The target was a YdhG-like domain-containing protein from Planctomycetota.

Target sequence: MVSSKAKSPKEYMEQLPKDRQPTMRKLRALVRKNLPKGYVEVMRWGMLCYEVPLGKYPDTYNGEPLMYAALASQKNHYGVYLCGLYSFEEIQKTFVAEWKKRGTRLDMGKSCIRLKSWEECHEDLIADVIRAVPLKEFIAHAKSL

Starting minibinder sequence: MEGENKENPLMLILDLKQLGQFAPKEAYEFAKYVLENATEEFGFTEEQIQELKKFVKLLKKHYEKQ

Predicted starting complex, target first:
């Protein structure tokens, strides 16, 4: 899957190929259930994005809302983007160690986890990362750089 | 990285945006590399190429300020 033309999360989900919809629904539910207060779900860059509204923190380096997480159905996998994982070294170390203990292969890029199926997902570990950084802490982290 | 980036230009743009939030020098260097290798035959649309050009320019200005 390359870019989506969908204008809303609902439209994006409805336009996914039928075989991709169950896993994307589960991933979206996982994020929405665990997302700290104040982040918002939008369509951005053809993906489901979870971000800090500009009204909460307008002084970003590029004038765009800070991205906390994102989900995409991609050509050969499902992409799960987690800024808590890639911006916070201790969160990353804990996540990798716990995933590794379960004996499941972890396919990590520079900024995302790649899942072939829902069965590869350790949802409790991903939920922990999503819960890890409250809105104000994420903003404070961005300001400290 | 090249093969992976060729198949997912949108994800690569998001990688760069995330890096730019927390590591602007690294983001600038990576964005330049990506732009030098971006083409429509590798899945980048013209809009994505123009966005990358604007992003490289933004990152250069931001990085050089420091």

All structures and binding effects described here were computed, not measured.

## Mutant 1: M11L

The swap M11L, in binder helix 1, was predicted to be harmless. Methionine had rested against target M47, Q74 and Y81, whereas leucine only grazed Q74, suggesting that this packing was dispensable. The starting design remained the parent sequence, the running best against which each mutant was compared.

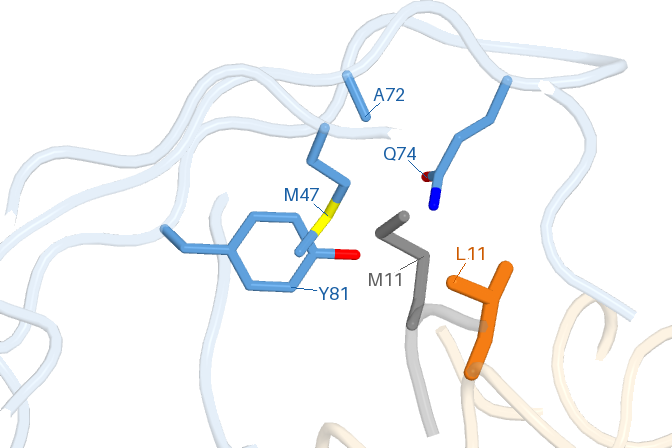
M11L, with the old side chain gray, the new one orange, and target M47, Q74 and Y81 blue. Dashes in these pictures mark polar contacts in a single prediction; some don't hold up in repeat predictions, and the text doesn't count them.

## Mutant 2: Q21R

Q21R, also in helix 1, was predicted to weaken binding. Glutamine had contacted target Y61 and L66 and hydrogen-bonded to the M67 backbone. The longer, charged arginine may not have fitted there, but the mutant could not be placed reliably.

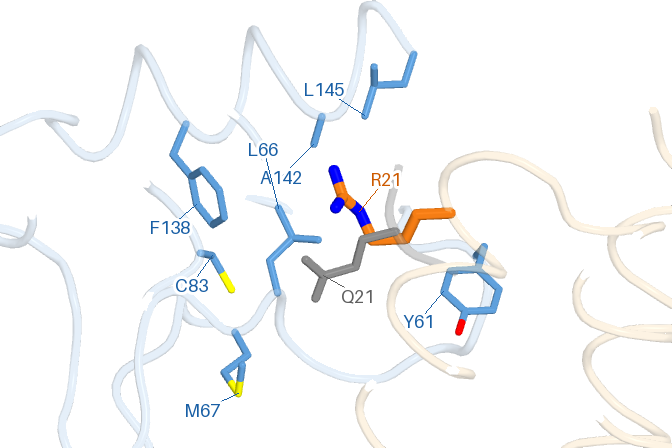
Q21R beside target Y61, L66 and M67.

## Mutant 3: M11F and L58Q

Pairing M11F with L58Q in helix 3 made the modelled interaction weaker. The old methionine had met target M47, Q74 and Y81, and the old leucine target N62. Without a dependable structure for the mutant, the cause remained open.

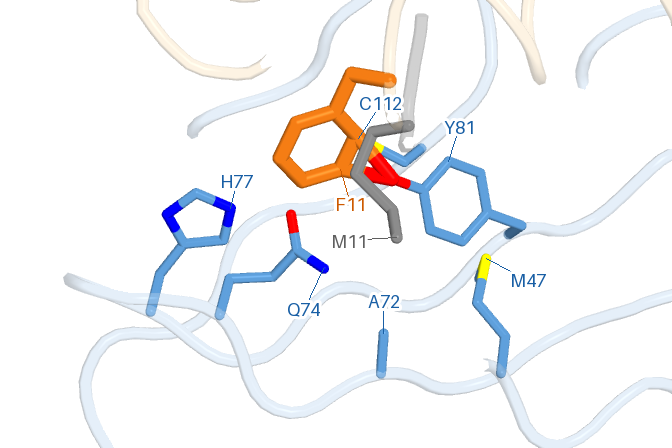
M11F among target M47, Q74 and Y81.

## Mutant 4: L10H and Q18I

The helix 1 swaps L10H and Q18I ranked higher together and entered the parent sequence. Binder position 10 stayed in light contact with target S3 and W45. At position 18, glutamine had lain against target M67 and C83, while isoleucine met M67, Y81 and S111. A nonpolar side chain plausibly suited this largely hydrophobic patch, although the binder also shifted and neither swap was tested alone.

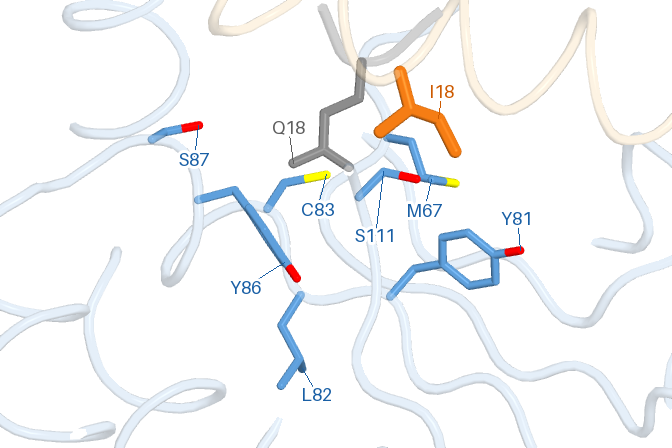
Q18I with target M67, Y81, C83 and S111.

## Mutant 5: K6D

K6D, in the binder's N-terminal loop, had a neutral predicted effect and was not kept. Lysine had no lasting partner and aspartate only brushed target K75, consistent with a peripheral position tolerant of either charge.

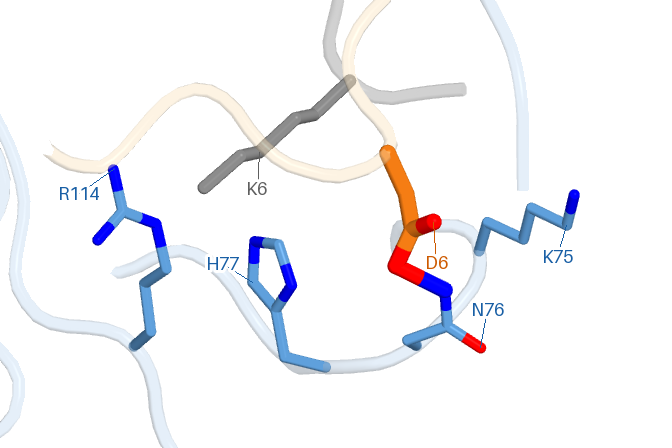
K6D near target K75, N76 and H77.

## Mutant 6: E4L

In the same loop, E4L was predicted to strengthen binding and was carried forward. Glutamate had leaned on target K75, whereas leucine lay against target K110, and the backbone of binder G3 gained hydrogen bonds to target R114 and the K110 backbone. Leucine may have settled the loop by covering the hydrocarbon stem of that lysine.

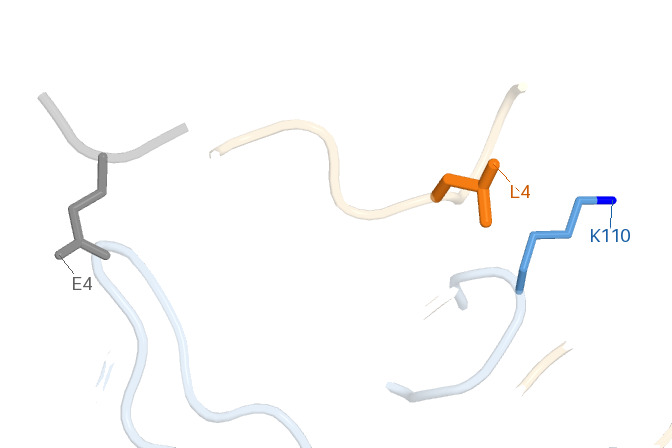
E4L at target K110, with the old binder superimposed on the new pose.

## Mutant 7: L59F

L59F, in helix 3, ranked lower than the parent sequence. Phenylalanine engaged target Y61 more fully than leucine had, but binder F55 lost its own contact with that tyrosine. The neighbouring rings may have competed for the same surface.

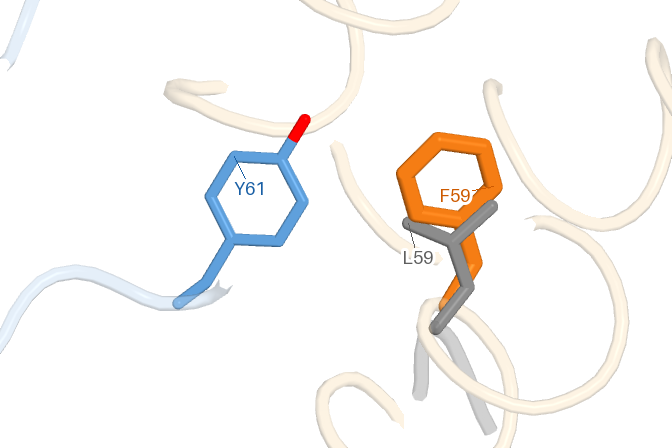
L59F next to target Y61.

## Mutant 8: L14V and F30D

With L14V in helix 1 and F30D in helix 2, the modelled interaction got stronger, and this mutant became the parent sequence. The smaller valine kept leucine's contact with target W45 but not M47. Aspartate replaced phenylalanine's packing against target K110 with a salt bridge. Binder N5 also gained a hydrogen bond to target Q74 and binder I18 reached W45, while binder D15 lost its bond to target S111. Charge pairing was a plausible contributor, but the swaps were not separated.

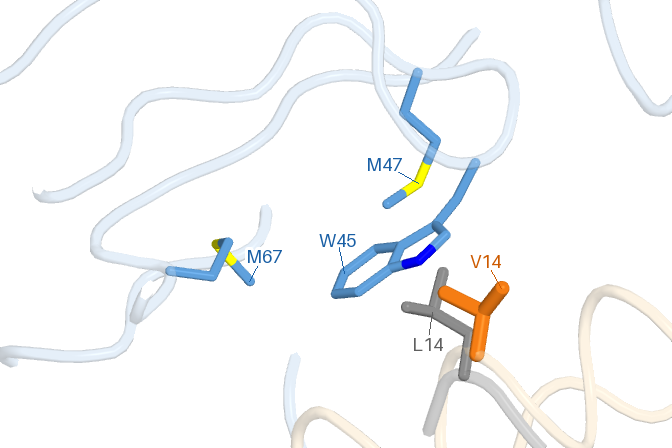
L14V alongside target W45, M47 and M67.

## Mutant 9: G3Y

The loop swap G3Y was predicted to be harmful. Tyrosine lay against target G109 and K110 and preserved the hydrogen bond to R114, but glycine's backbone pairing with K110 disappeared. That pairing may have required a conformation more accessible to glycine.

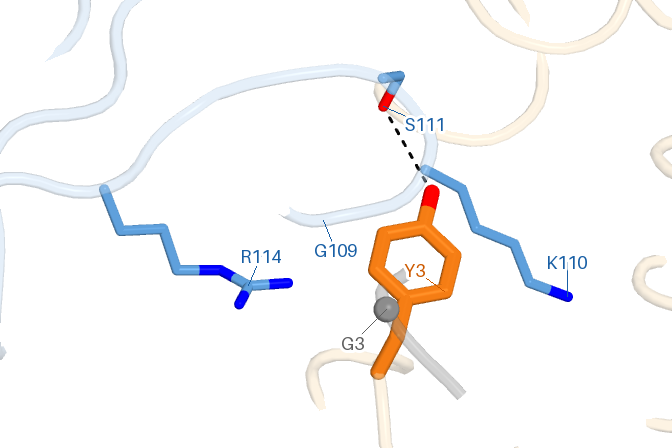
G3Y with target G109, K110 and R114.

## Mutant 10: H10T and H62Y

The predicted effect of H10T in helix 1 with H62Y in helix 3 was negative. In the parent sequence, binder H10 rested on target W45 and hydrogen-bonded to its backbone; the shorter threonine made no persistent contact. Binder position 62 exchanged target Y61 for a glancing contact with L145, against which binder Q66 no longer packed. Either swap could have been responsible.

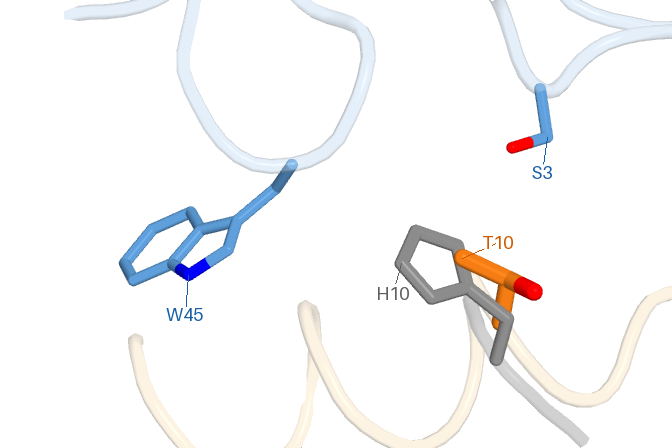
H10T near target S3 and W45.

## Mutant 11: L19Y and L59T

L19Y in helix 1 and L59T in helix 3 were together predicted to weaken binding. Tyrosine retained leucine's contact with target K110 and added a hydrogen bond, but binder E26 lost its salt bridge to that lysine. Threonine scarcely reached target Y61, which binder L58 also left. Crowding around the lysine or thinner coverage of Y61 could have explained the result.

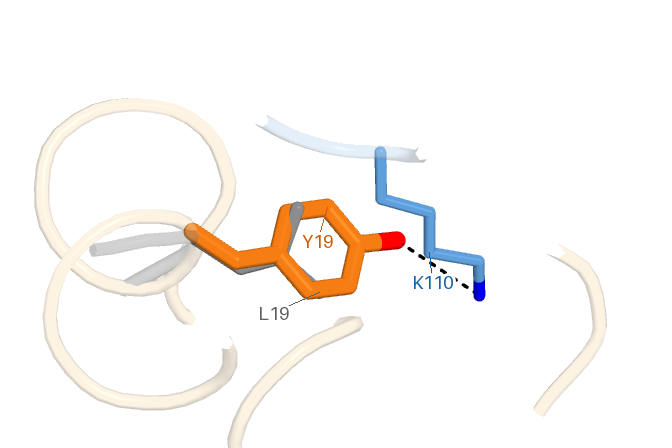
L19Y beside target K110.

## Mutant 12: F22R and H62Y

Combining F22R in helix 1 with H62Y left the ranking about level, and neither was kept. Like phenylalanine, arginine lay against target Y86 and S87, though it traded contact with S111 for a hydrogen bond to the K110 backbone. Binder Y62 stayed on target Y61 this time. Its tolerance here hinted that H10T had been the costlier swap in mutant 10.

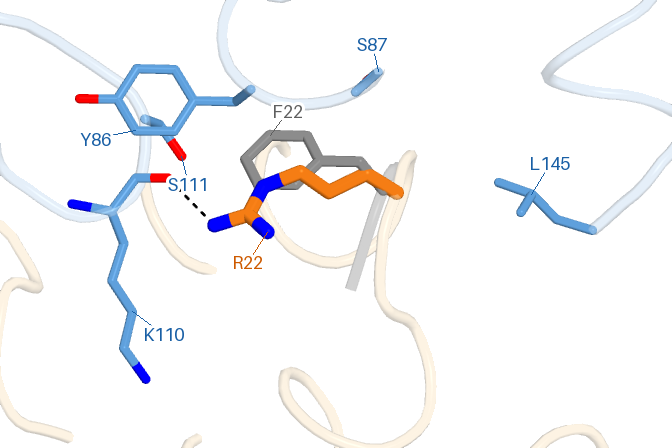
F22R among target Y86, S87, K110 and S111.

## Mutant 13: E26S

E26S, in helix 2, was predicted to be harmless but was not adopted. Serine gave up glutamate's packing and salt bridge with target K110, keeping only a faint contact. Binder D30 may already have supplied enough countercharge.

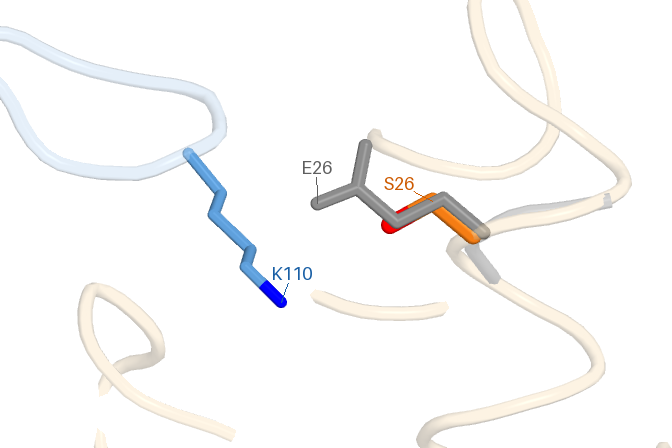
E26S near target K110.

## Mutant 14: E7D and F22Y

The modelled interaction hardly changed with the loop swap E7D plus F22Y, so the parent sequence stood. Glutamate had contacted target V2 and K75; the shorter aspartate only skimmed Q74, K75 and H77. Tyrosine preserved the packing against target Y86 and S87 and hydrogen-bonded to the K110 backbone. As with arginine, that bond came with no evident net gain.

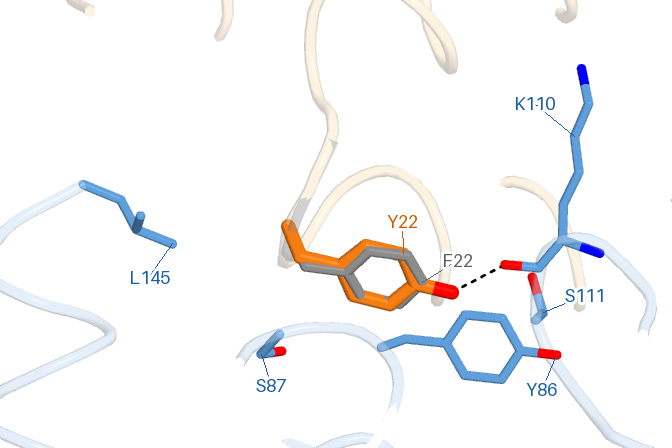
F22Y with target Y86, S87 and K110.

## Mutant 15: E7Q and D15Y

A mutant carrying E7Q and the helix 1 swap D15Y ranked lower. Glutamine let go of target V2 and K75, while tyrosine replaced aspartate's hydrogen bond to target Y81 with packing against K110 and S111. Binder G3 and L4 lost their hold around K110, suggesting that the bulky ring displaced the loop, although E7Q may have contributed.

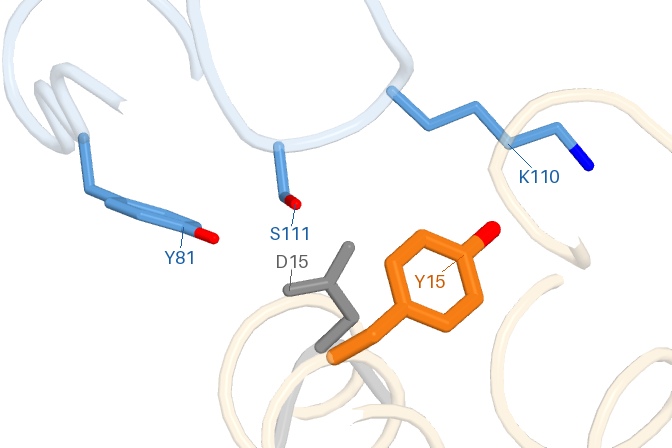
D15Y beside target Y81, K110 and S111.

## Mutant 16: L4Q and L19D

L4Q in the loop with L19D in helix 1 was predicted to weaken binding greatly. Both leucines had lain against target K110. Glutamine found no stable partner, whereas aspartate formed a salt bridge with K110 and a hydrogen bond to target Y86. Binder G3, N5 and D15 lost their respective hydrogen bonds to target K110, Q74 and Y81. The new polar contacts apparently could not offset these losses and the removal of nonpolar cover from the lysine.

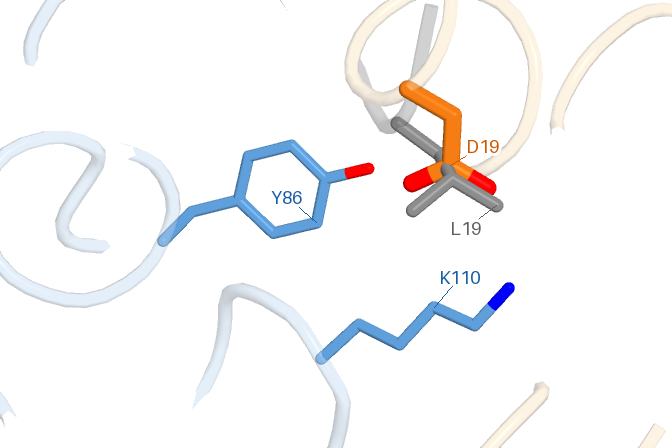
L19D with target Y86 and K110.

## Mutant 17: E7D and D15E

E7D with D15E ranked about the same as the parent sequence, which was retained. Binder position 7 lost its contacts with target V2 and K75. Glutamate at position 15 kept the hydrogen bond to target Y81 and added packing against it, suggesting that either acidic side chain could serve.

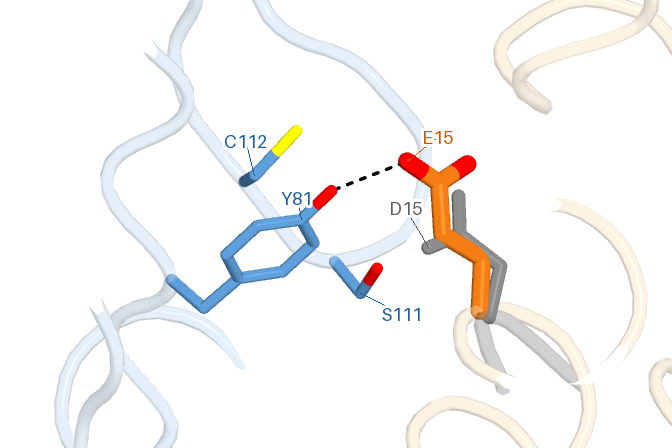
D15E near target Y81, S111 and C112.

## Mutant 18: L16W and I18V

The helix 1 swaps L16W and I18V had little predicted effect and were not carried forward. Tryptophan, like leucine, only grazed target Y61. Valine kept isoleucine's contacts with target M67, Y81 and S111 but not W45. Binder G3 and L4 lost their interactions with target K110, perhaps offset by new hydrogen bonds from binder E7 to target H77 and the N76 backbone.

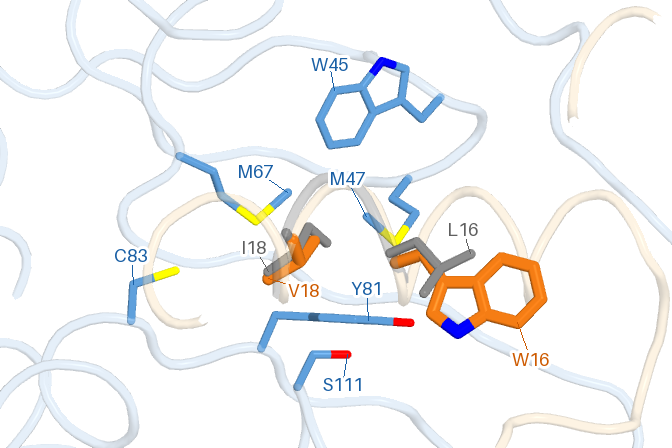
I18V and L16W, shown with target W45, M67, Y81 and S111.

## Final design

Mutant 8 was the best overall, carrying E4L, L10H, L14V, Q18I and F30D. It ranked far higher than the starting design, and its interface was predicted with confidence.

Final sequence: MEGLNKENPHMLIVDLKILGQFAPKEAYEDAKYVLENATEEFGFTEEQIQELKKFVKLLKKHYEKQ

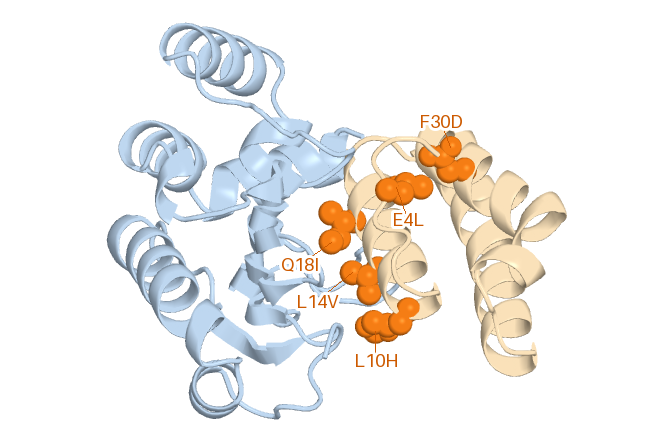
The final complex, with the target pale blue, the binder pale orange and side chains that differ from the start as orange spheres.

## What the predictions favored

Binder helix 1 carried the centre of the interface. The predictions favored a branched nonpolar residue at position 18 against target M67 and Y81, with binder H10 and V14 against target W45, although this evidence came from paired swaps. They also favored glutamine over arginine at binder position 21 and an acidic residue at 15, facing target Y81. Position 22 accepted phenylalanine, tyrosine or arginine, each large enough to cover target Y86 and S87.

Around target K110, the favored arrangement combined nonpolar packing from binder L4 and L19, backbone pairing from G3 and a salt bridge from D30, while the charge of E26 was dispensable. On binder helix 3, F55, L58, L59 and H62 gathered around target Y61, with leucine preferred at 59.

The predictions argued against aromatic bulk at binder positions 3 and 59 and, less directly, against tyrosine at 15 or 19 and threonine at 10 or 59. Most strongly, they disfavored replacing both binder L4 and L19 with polar residues, even when doing so added a salt bridge.